# Reworking a Minibinder for a Zinc Metalloprotease, Change by Change

The target is a zinc metalloprotease; the sequence shown may be one domain of it.

Target sequence: MTIDYSKLSVAEIMTKDVMSVGENTTIVDLLKLFRKYHYHSYPVISQTGELVGIISEDIVLEILMFNQMPAYEHTLLSVIRSCSDVAGGIMTTHPVTVSQDASLSETADLMLKHHVHRVYVVDKGKLVGILSKRDIVNEICKRRE

Starting binder sequence: SELEILKFVLKFMKRILKNHGFELDFDLEENSLSVKVYSIDIDGEEELIVDENEKNMSVEEYDEELTEIFKEVMKKQ

A model of the two together, with the target as the first chain:
């Protein structure tokens, strides 16, 4: 049986229940999420549901170290602290995304080009799913059975 | 020292800017500050948007200059 992976869409195999955070999610709440769940990152969505960034565990750890510094009257320190207490201030912007109508082959190429293990699936900018390299591999294996 | 504290804060500033698509290059010594900020597009192409060189200023004056640079750069997204 010949399977044309250029005809298989992301929508067919993506995970739809994606745990996300908001731009105004505090560092304290992010810490609770990273402690509670085994994810290493969360997608960040706007108040209108648009995917606007990714927040990783490593930047949250760096903020914890930064916040252990004594209070000083340094203006730069104060400004950075004020913007670093919510996801929107520290998130990585411009996450790698695909539409839900994208093919698995297009999506795999994108993952390789950008050196990412996962991509977020959007519809008109709104987050609708997530897909990993493993999800693609598992689907290929399933169809070869 | 206050200079070493400011250097540490600058390293964190660099991290934040990188997450937002900017690259900060800095050299801070007792008597000089050199700062360059580049905007990085999706293809990795760099555009120089800040190029500042200051000499013989206090640590507080360097801090104020860096603060204004940070605010200005963060507005550009």

Every structure and every verdict on binding below was computed from a modelled complex, and none was measured in a laboratory.

## Trial 1: I16Y, D63E, F70L

Three binder positions changed together. On helix 1, I16 packed on the target's I90. On helix 2, D63 packed on the target's H74 and T75, and its side chain hydrogen-bonded to the backbone of T75 and L76. Also on helix 2, F70 lay against the target's L76, V79, I80 and C83.

The combination was predicted to impair binding severely, so the starting design remained the baseline. The model could not place the altered binder reliably, which leaves the new contacts unknown. One possible reason is that glutamate, though still acidic, is longer than aspartate and may not have fitted the same hydrogen bonds. The trial cannot separate that from the other two changes.

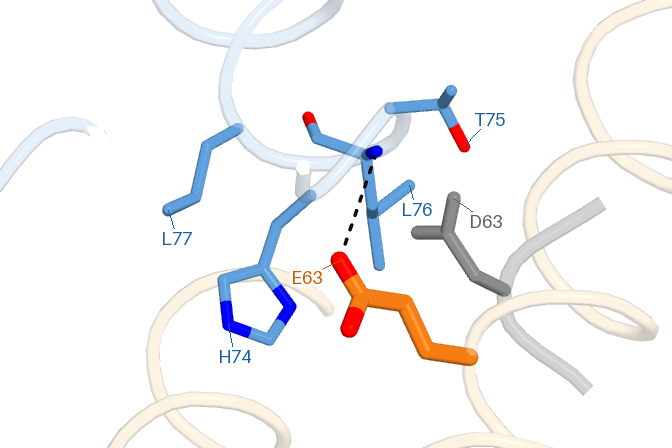
D63E, with the old side chain in gray, the new one in orange and the target's H74, T75, L76 and L77 in blue. These views use one predicted model apiece and draw its polar contacts as dashes; only those that persist from model to model count as bonds in the text.

## Trial 2: L6F, F8H, K71A

On helix 1 of the binder, L6 made only slight contact with the target's L76, while F8 packed on F66 and M69. On helix 2, K71 rested against the target's V79. The changes enlarged the first side chain, made the second more polar and cut the third short.

Together they were computed to be unfavorable, by a clear margin, and the baseline was kept. F6 did gain contact, packing on the target's H74 and L76. But H8 kept only M69, and A71 had no lasting contact. Histidine is more polar than phenylalanine, so it was probably a poorer partner for the target's F66, though the loss at position 71 may also have counted.

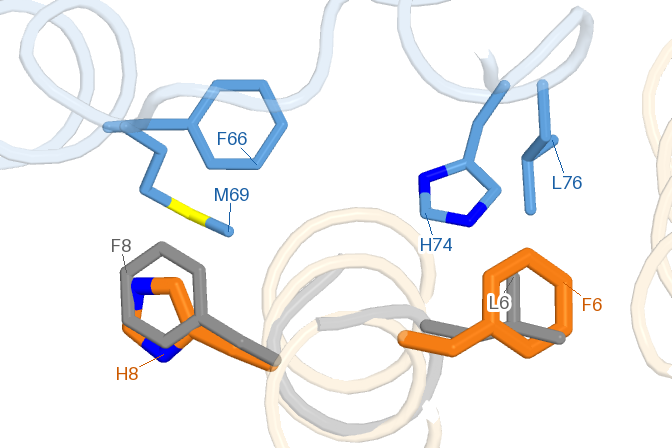
L6F and F8H beside the target's F66, M69, H74 and L76.

## Trial 3: F12Y, R15K, D63S

F12, on helix 1 of the binder, packed among the target's E62, I63, F66 and I80. One turn along, R15 packed on I59 and E62 and formed a salt bridge with E62. D63 on helix 2 still had its packing on H74 and T75 and its hydrogen bonds to the backbone of T75 and L76.

The set was predicted to impair binding by a large amount, and none of it was carried forward. No dependable placement came out of the model, so the new contacts cannot be read. A plausible inference is that tyrosine's added hydroxyl was unwelcome beside nonpolar I63, F66 and I80, but R15K and D63S remain equally open to suspicion.

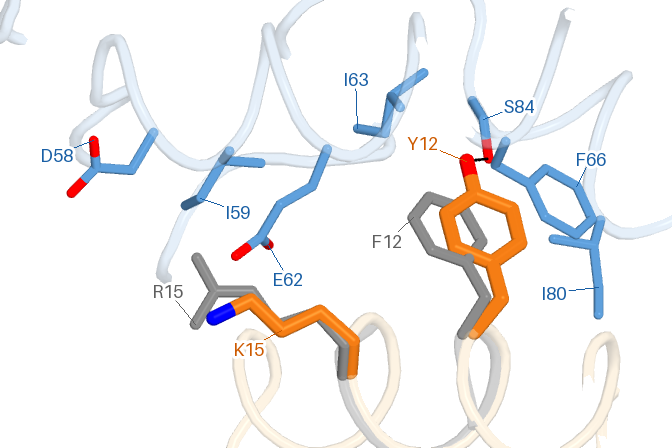
F12Y and R15K near the target's D58, I59, E62, I63, F66, I80 and S84.

## Trial 4: V9I, I16V

This trial lengthened one nonpolar side chain of helix 1 and shortened another. V9 of the binder packed on the target's F66, M69, L76 and L77, and I16 packed on I90.

The pair was computed to be strongly unfavorable, and the baseline stood. I9 held L76 and L77 and reached H74, but lost F66 and M69. V16 made only marginal contact with the target's I80 and G89. Elsewhere, the binder's E2 lost H74, F12 lost E62 and N19 lost M91. Valine is smaller than isoleucine, which may explain the weak contact at position 16; how much each change cost is unresolved.

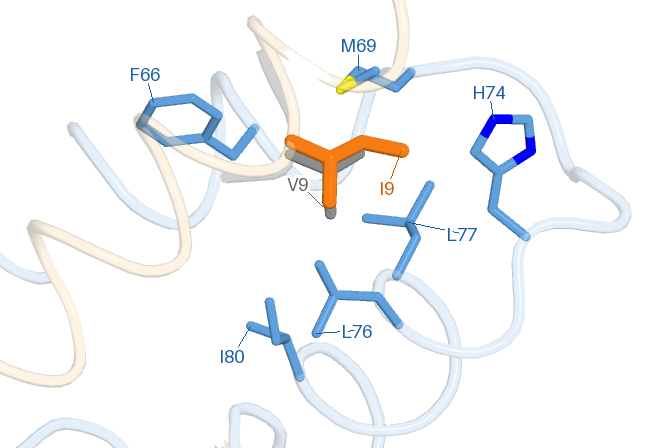
V9I among the target's F66, M69, H74, L76, L77 and I80.

## Trial 5: M13I, I16F, D63N

M13, on helix 1 of the binder, packed on the target's L76 and I80. I16 packed on I90. D63, on helix 2, packed on H74 and T75 and hydrogen-bonded through its side chain to the backbone of T75 and L76; the change to asparagine removed its charge while keeping its approximate size.

The three together were predicted to impair binding greatly, leaving the baseline as it was. The model gave no trustworthy arrangement from which to read new contacts. Phenylalanine may have been too bulky for the place I16 occupied, but this is only an inference, and the other two changes could have been responsible.

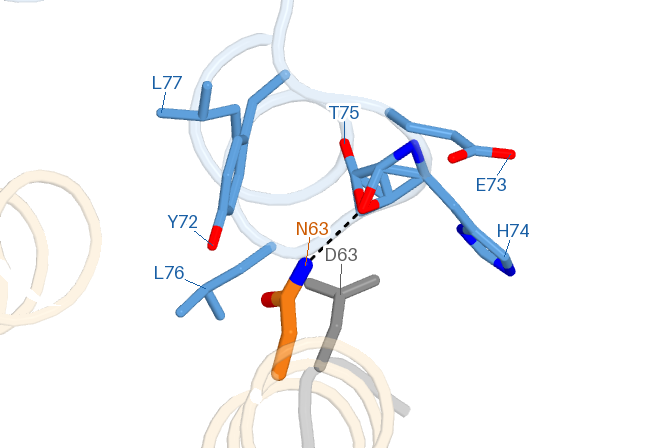
D63N near the target's Y72, E73, H74, T75, L76 and L77.

## Trial 6: F8Y, T67A

F8, on helix 1 of the binder, packed on the target's F66 and M69. T67, on helix 2, packed on T75, and its side chain hydrogen-bonded to the backbone of L76. One change added a hydroxyl; the other removed one.

The pair was predicted to improve binding clearly, and both changes entered the baseline. Y8 kept F66 and M69. A67 gave up the hydrogen bond but packed on both T75 and L76. Nearby, the binder's I5 gained packing on H74 and L10 on L76, while E2 lost its packing on H74 and M13 lost I80. With gains and losses mixed, the contacts do not settle which change helped, although alanine's small nonpolar side chain evidently suited a close approach to L76 in the model.

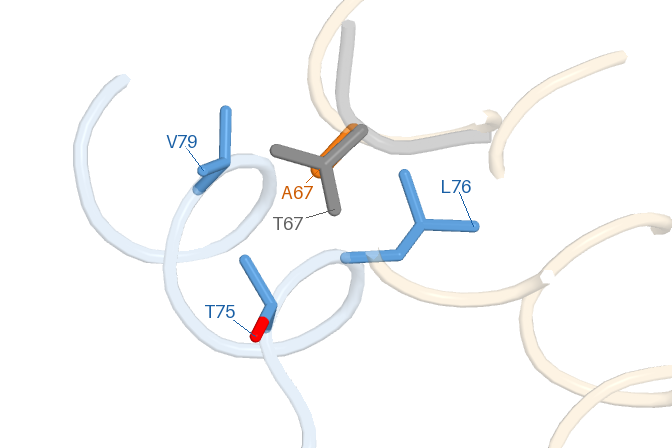
T67A beside the target's T75, L76 and V79.

## Trial 7: I5T, F12Q, A67V

In the new baseline, I5 on helix 1 of the binder packed on the target's H74. F12 still packed on E62, I63, F66 and I80, and A67 on helix 2 packed on T75 and L76. Threonine and glutamine made the first two positions more polar, while valine enlarged the third.

The combination was computed to be far less favorable than the baseline, which did not change. T5 only grazed M69. Q12 retained F66 alone, and V67 exchanged T75 for V79 while keeping L76. The binder's L10 and I16 also lost their packing on L76 and I90, and N19 lost its side-chain hydrogen bond to the backbone of I90. A likely contributor was glutamine's polar amide, a poor match for the target's nonpolar I63 and I80.

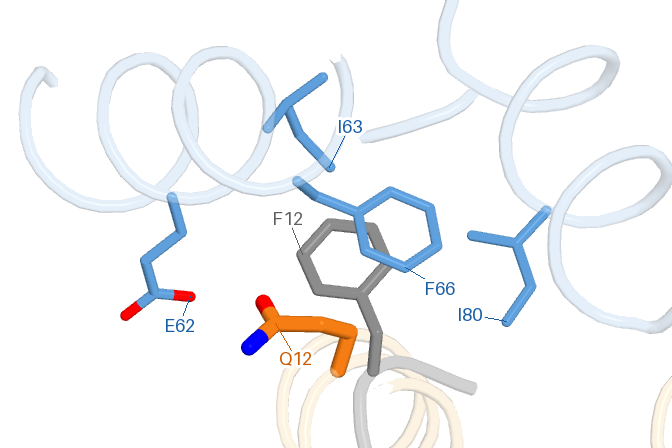
F12Q among the target's E62, I63, F66 and I80.

## Trial 8: I5S, H20R, I42R

I5 of the binder packed on the target's H74. H20, near the end of helix 1, packed on G89 and T93, and its side chain hydrogen-bonded to the backbone of G89. I42, in a loop, had no steady contact with the target.

These changes were predicted to impair binding heavily, and the baseline was retained. S5 made slight contact with E73, and R42 with H114. R20 kept its hydrogen bond to the backbone of G89 but not its packing. N19 gained a hydrogen bond to T92, yet D63 lost H74, L66 lost L76 and A67 lost T75. Serine's small polar side chain offers little to pack with, which may have contributed, but the contacts do not assign the large loss to any one change.

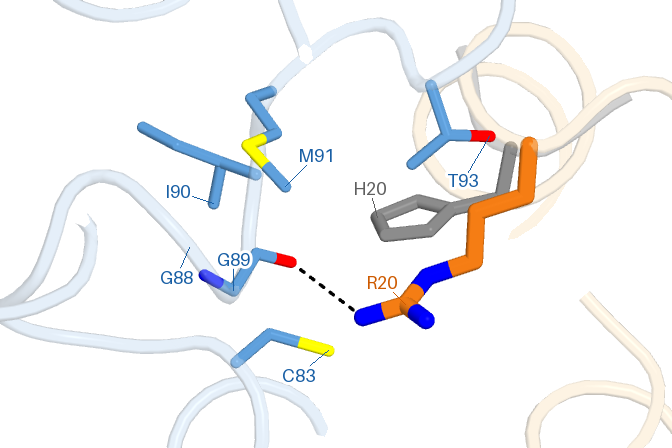
H20R near the target's C83, G88, G89, I90, M91 and T93.

## Trial 9: E2N, N19T, D63G

E2, at the start of helix 1 of the binder, hydrogen-bonded to the target's H74. N19 packed on M91 and T92, used its side chain to hydrogen-bond to the backbone of I90, and shared a backbone-to-backbone hydrogen bond with T93. D63 had its familiar packing on H74 and T75 and its hydrogen bonds to the backbone of T75 and L76.

The trial was computed to be strongly unfavorable, so the baseline held. N2 had no lasting contact. T19 preserved much of the old pattern, though its side chain now bonded to the backbone of M91 instead of I90. G63 merely brushed L76. I5, L10 and H20 also lost contacts with H74, L76 and G89. Glycine has no side chain to replace D63's hydrogen bonds, a probable but not isolated cause.

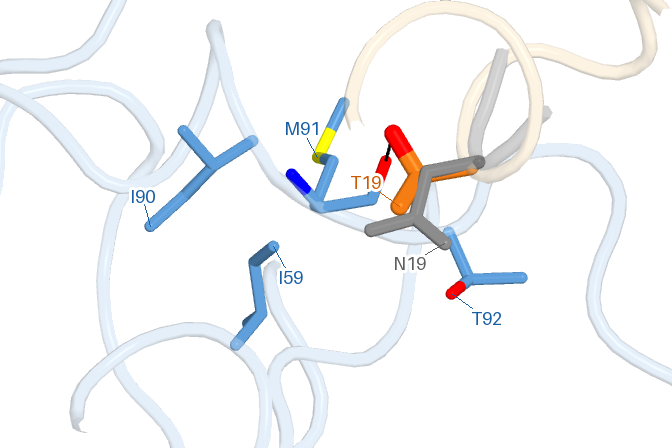
N19T beside the target's I59, I90, M91 and T92.

## Trial 10: V9I, F12D, D63E

V9 of the binder packed on the target's F66, L76 and L77, F12 on E62, I63, F66 and I80, and D63 on H74 and T75 with its side-chain hydrogen bonds to the backbone of T75 and L76. The changes lengthened two side chains and put a negative charge at position 12.

They were predicted to impair binding by a large margin, and the baseline was unaltered. The binder shifted on the target. I9 kept only L76, D12 hydrogen-bonded to T93, and E63 had little more than a touch on L76. Some contacts appeared, including M13 on I80 and a side-chain hydrogen bond from R15 to the backbone of G88, but others were lost around H74, M69 and L76. A charged D12 was probably ill suited to the nonpolar surroundings F12 had occupied, and it also brought a negative charge toward the region of E62.

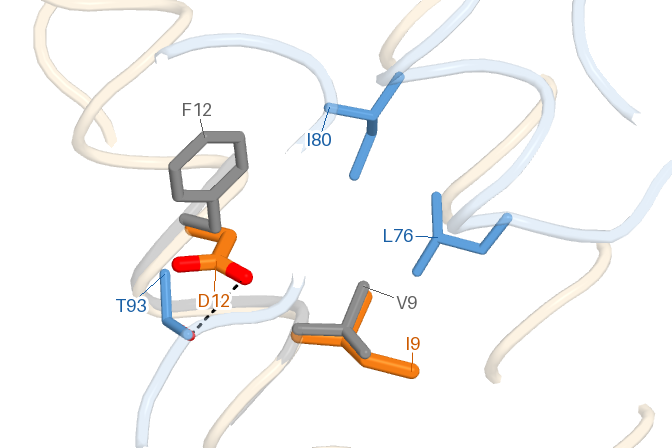
V9I and F12D in the shifted pose, with the old binder laid over it and the target's L76, I80 and T93 shown.

## Trial 11: I5T, F12M, E65A

On helix 1 of the binder, I5 packed on the target's H74 and F12 packed on E62, I63, F66 and I80. E65, on helix 2, had no steady contact. The changes made position 5 more polar, replaced an aromatic ring at 12 with a flexible nonpolar chain, and removed a charge at 65.

Together they were computed to be clearly favorable, and all three joined the baseline. M12 packed on the same four target residues as F12. T5 made only light contact with M69, Y72 and H74, and A65 made none. V9 gained packing on M69, and N19 gained a hydrogen bond to T92. Methionine's flexible nonpolar chain plausibly suited this site, but the improvement belongs to the set. I5T, which had also appeared in an unfavorable combination, was evidently tolerable in this one.

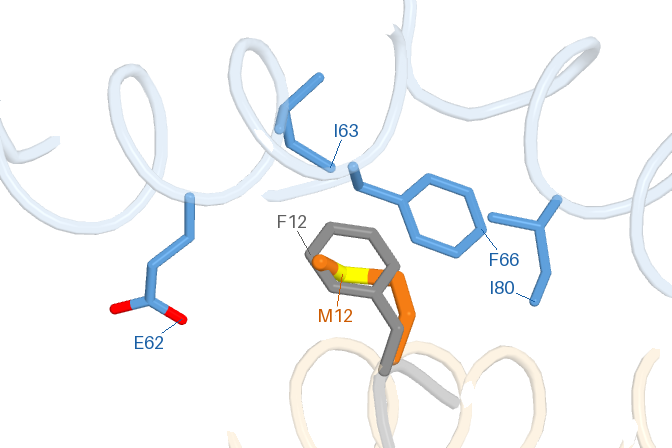
F12M among the target's E62, I63, F66 and I80.

## Trial 12: I16N, K18Y

I16 of the binder packed on the target's I90, and K18, farther along helix 1, made slight contact with H94. The first change placed a polar amide where a nonpolar chain had been; the second replaced a charged chain with an aromatic one.

The pair was predicted to impair binding severely, so neither change was kept. The model again offered no reliable placement, and the new contacts are unknown. Asparagine is a poorer match than isoleucine for nonpolar I90, which is a reasonable inference, but K18Y may have contributed.

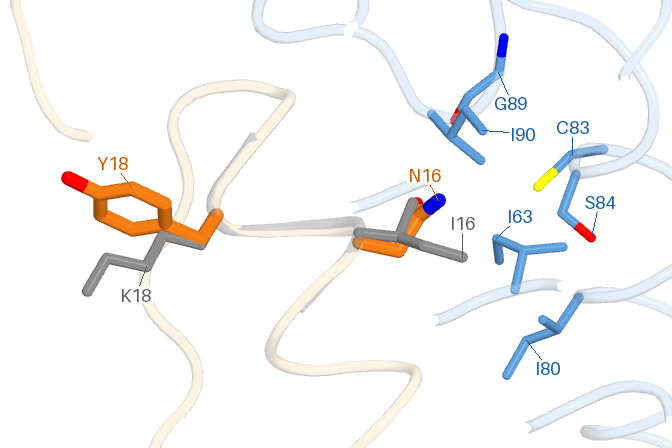
I16N and K18Y laid onto the earlier design's pose, near the target's I63, I80, C83, S84, G89 and I90.

## Trial 13: V9I, M12W, N19S

V9 of the binder packed on the target's F66, M69, L76 and L77, and M12 on E62, I63, F66 and I80. N19 packed on M91 and T92, hydrogen-bonded through its side chain to the backbone of I90, bonded to T92, and paired backbone to backbone with T93.

This set was computed to be strongly unfavorable, and the baseline stayed in place. I9 exchanged F66 for H74. W12 kept E62 and F66 and gained M65, but lost I63 and I80. S19 kept only the backbone pairing with T93. Y8, H20 and F70 also lost contacts with F66, T93 and L76. Tryptophan's bulk may have prevented it from settling where methionine had, though the losses at position 19 are just as conspicuous.

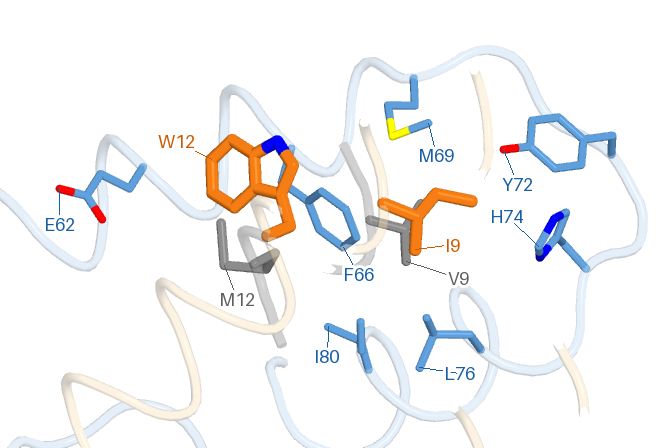
V9I and M12W near the target's E62, F66, M69, Y72, H74, L76 and I80.

## Trial 14: L10A, H20K, I42F

L10, on helix 1 of the binder, touched the target's L76 only lightly. H20 packed on G89 and T93, with a side-chain hydrogen bond to the backbone of G89. I42, in the loop, had no steady contact. The changes shortened position 10, gave position 20 a long charged chain and put an aromatic ring at 42.

The trial was predicted to improve binding clearly, and the baseline took up all three changes. A10 still touched L76 lightly. K20 hydrogen-bonded through its side chain to the backbone of G88, G89 and M91 and packed on I90 and T93. F42 packed on H114. Lysine's long, polar chain probably helped it reach several backbone groups, although F42's new contact may also have mattered.

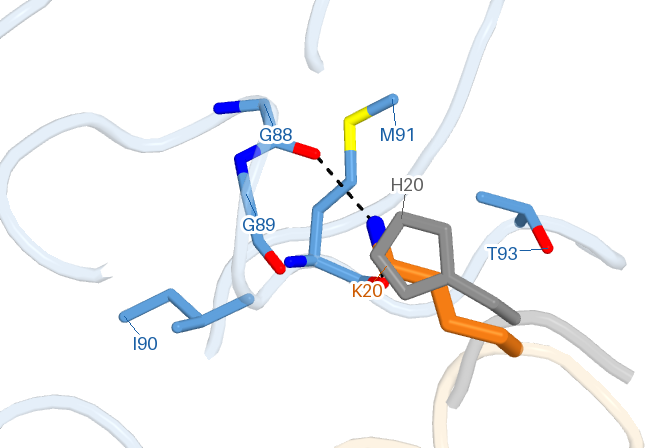
H20K beside the target's G88, G89, I90, M91 and T93.

## Trial 15: N19D, D63N, F70L

N19 of the binder now had a backbone hydrogen bond to the target's H94 in addition to its earlier bonds with I90, T92 and T93 and its packing on M91 and T92. D63 retained its packing on H74 and T75 and its bonds to the backbone of T75 and L76. F70 packed on L76, V79, I80 and C83.

The changes were computed to be highly unfavorable, and the baseline was preserved. The binder shifted, and D19 had no steady contact. N63 kept T75 and the hydrogen bond to the backbone of L76, while L70 lost only C83. Y8 lost F66 and M69, and V9 lost F66; a new hydrogen bond from K71 to H74 was among the few gains. Replacing asparagine's neutral amide with a negative charge may have disturbed the network at position 19, but three simultaneous changes prevent a firm assignment.

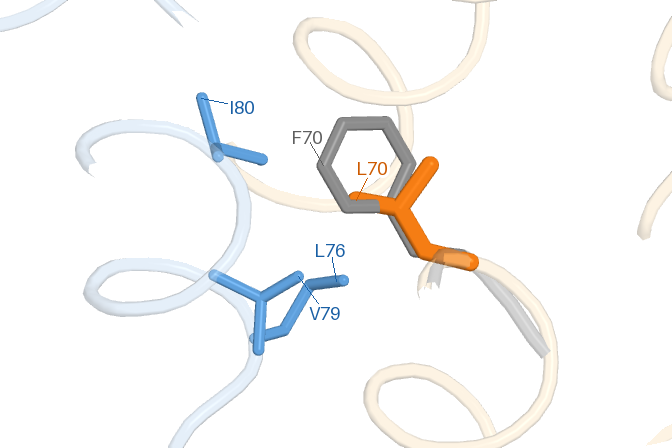
F70L in the shifted pose, with the old binder laid over it and the target's L76, V79 and I80 shown.

## Trial 16: R15K, N19V, K20F

R15 of the binder packed on the target's I59 and E62 and formed a salt bridge with E62. N19 held its network with I90, M91, T92, T93 and H94. K20 packed on I90 and T93 and hydrogen-bonded through its side chain to the backbone of G88, G89 and M91.

The set was predicted to impair binding greatly, and the baseline did not move. K15 packed on E62, but without the salt bridge or the contact with I59. V19 packed only on I59. F20 packed on I59, I90, M91 and T92, and Q77 gained a side-chain hydrogen bond to the backbone of M91. Y8 lost F66, and M12 lost E62 and I63. Valine and phenylalanine cannot make side-chain hydrogen bonds like those they replaced, a likely part of the loss.

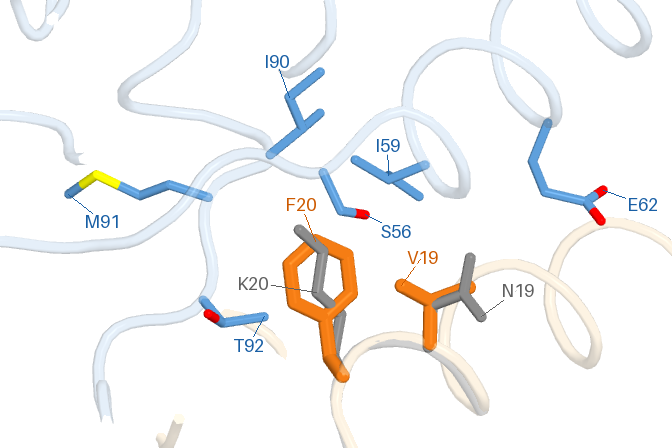
N19V and K20F with the old binder laid over the new pose, near the target's S56, I59, E62, I90, M91 and T92.

## Trial 17: K20I, Q77S

K20 of the binder packed on the target's I90 and T93, with side-chain hydrogen bonds to the backbone of G88, G89 and M91. Q77, at the binder's end, made slight contact with T93. This trial therefore paired a change at a well-connected position with one at the margin.

It was computed to be plainly unfavorable, and the baseline was left alone. I20 made only faint contact with M91, T93 and H94, S77 had none that lasted, and N19 lost its backbone hydrogen bond to H94. Isoleucine's nonpolar side chain could not replace lysine's hydrogen bonds, the likelier explanation given how little Q77 had touched, though Q77S is not excluded.

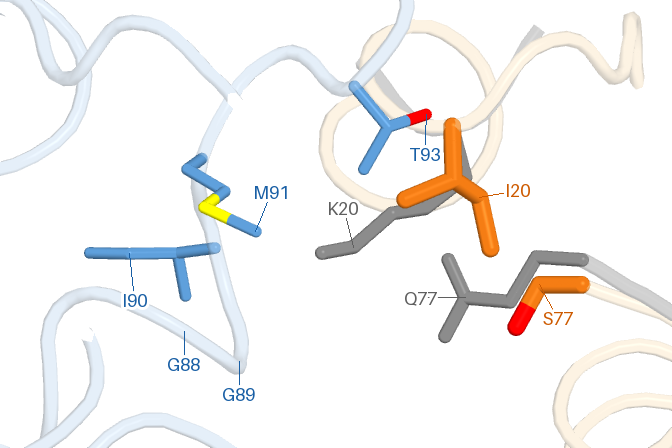
K20I and Q77S near the target's G88, G89, I90, M91 and T93.

## Trial 18: A10R, M13V, K71Q

A10 of the binder touched the target's L76 lightly, and M13 packed on the same residue. On helix 2, K71 packed on V79. The changes introduced a large charged chain at 10, shortened 13 and made 71 neutral.

The combination was predicted to impair binding strongly, so the baseline continued unchanged. R10 had no steady contact, V13 packed on L76 and I80, and Q71 kept V79. T5 gained M69 while V9 lost it. These modest differences do not explain so large a loss. R10's charge and size may have been awkward beside nonpolar L76, but that is a tentative reading.

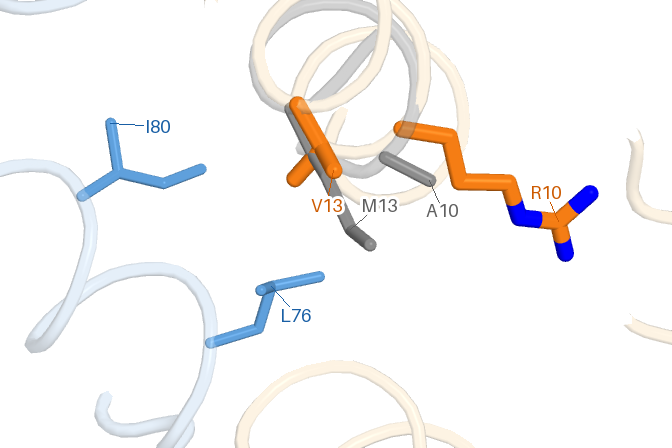
A10R and M13V beside the target's L76 and I80.

## Trial 19: L6Y, A10G, R15E

L6 and A10 of the binder each made light contact with the target's L76. R15 packed on I59 and E62 and held a salt bridge with E62. The changes enlarged position 6, removed the side chain at 10 and reversed the charge at 15.

Together they were computed to be very unfavorable, and the baseline was not replaced. Y6 packed on and hydrogen-bonded to H74, and D63 gained a hydrogen bond to T75. G10 had no steady contact. E15 sat close to E62, while N19 lost its backbone bond to H94 and K20 lost T93. Repulsion between two negative charges is the most direct inference, though A10G and L6Y were not tested apart from it.

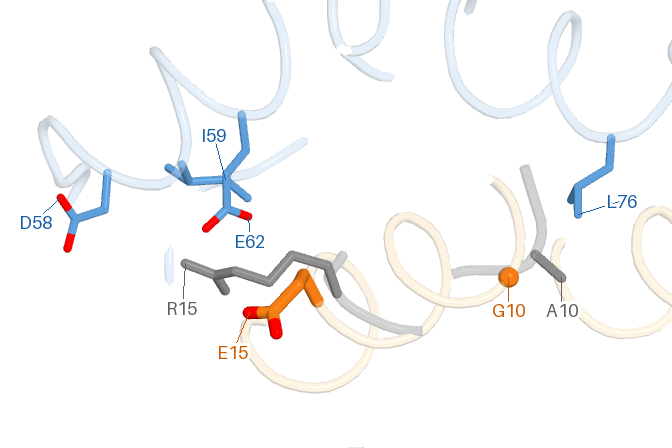
A10G and R15E near the target's D58, I59, E62 and L76.

## The final design

The best design was the baseline set in trial 14, predicted to bind far better than the start. It carried I5T, F8Y, L10A, F12M, H20K, I42F, E65A and T67A.

Final binder sequence: SELETLKYVAKMMKRILKNKGFELDFDLEENSLSVKVYSIDFDGEEELIVDENEKNMSVEEYDEALAEIFKEVMKKQ

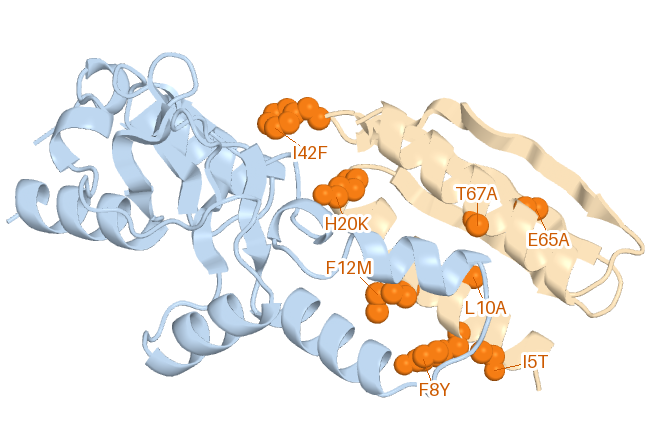
The whole final complex, with the target in pale blue, the binder in pale orange and the side chains that differ from the start as orange spheres.

## What this target wants from a binder

The predictions favor a nonpolar face on helix 1 of the binder. V9, M12, M13 and I16 meet the target's F66, L76, I80 and I90 and their neighbors. Position 12 appeared in favorable designs as phenylalanine or methionine; tyrosine, glutamine, aspartate and tryptophan appeared only in unfavorable sets. An aromatic residue suits position 8, where tyrosine kept the contacts with F66 and M69 that histidine partly lost.

Polar groups belong at specific places. R15 pairs its positive charge with E62, N19 binds the I90–H94 stretch, and K20 reaches the backbone of G88, G89 and M91. On helix 2, D63 bonds to the backbone of T75 and L76, a small A67 sits close to the same two residues, and F70 supplies nonpolar packing. F42 adds contact with H114.

The predictions advise against reversing the charge at 15, putting polar or charged groups at 12 or 16, and giving up the hydrogen bonds at 19, 20 and 63. Even conservative swaps, such as V9I, R15K or D63E, appeared only in unfavorable sets. Most changes came in company, so these are leanings rather than separately proven rules.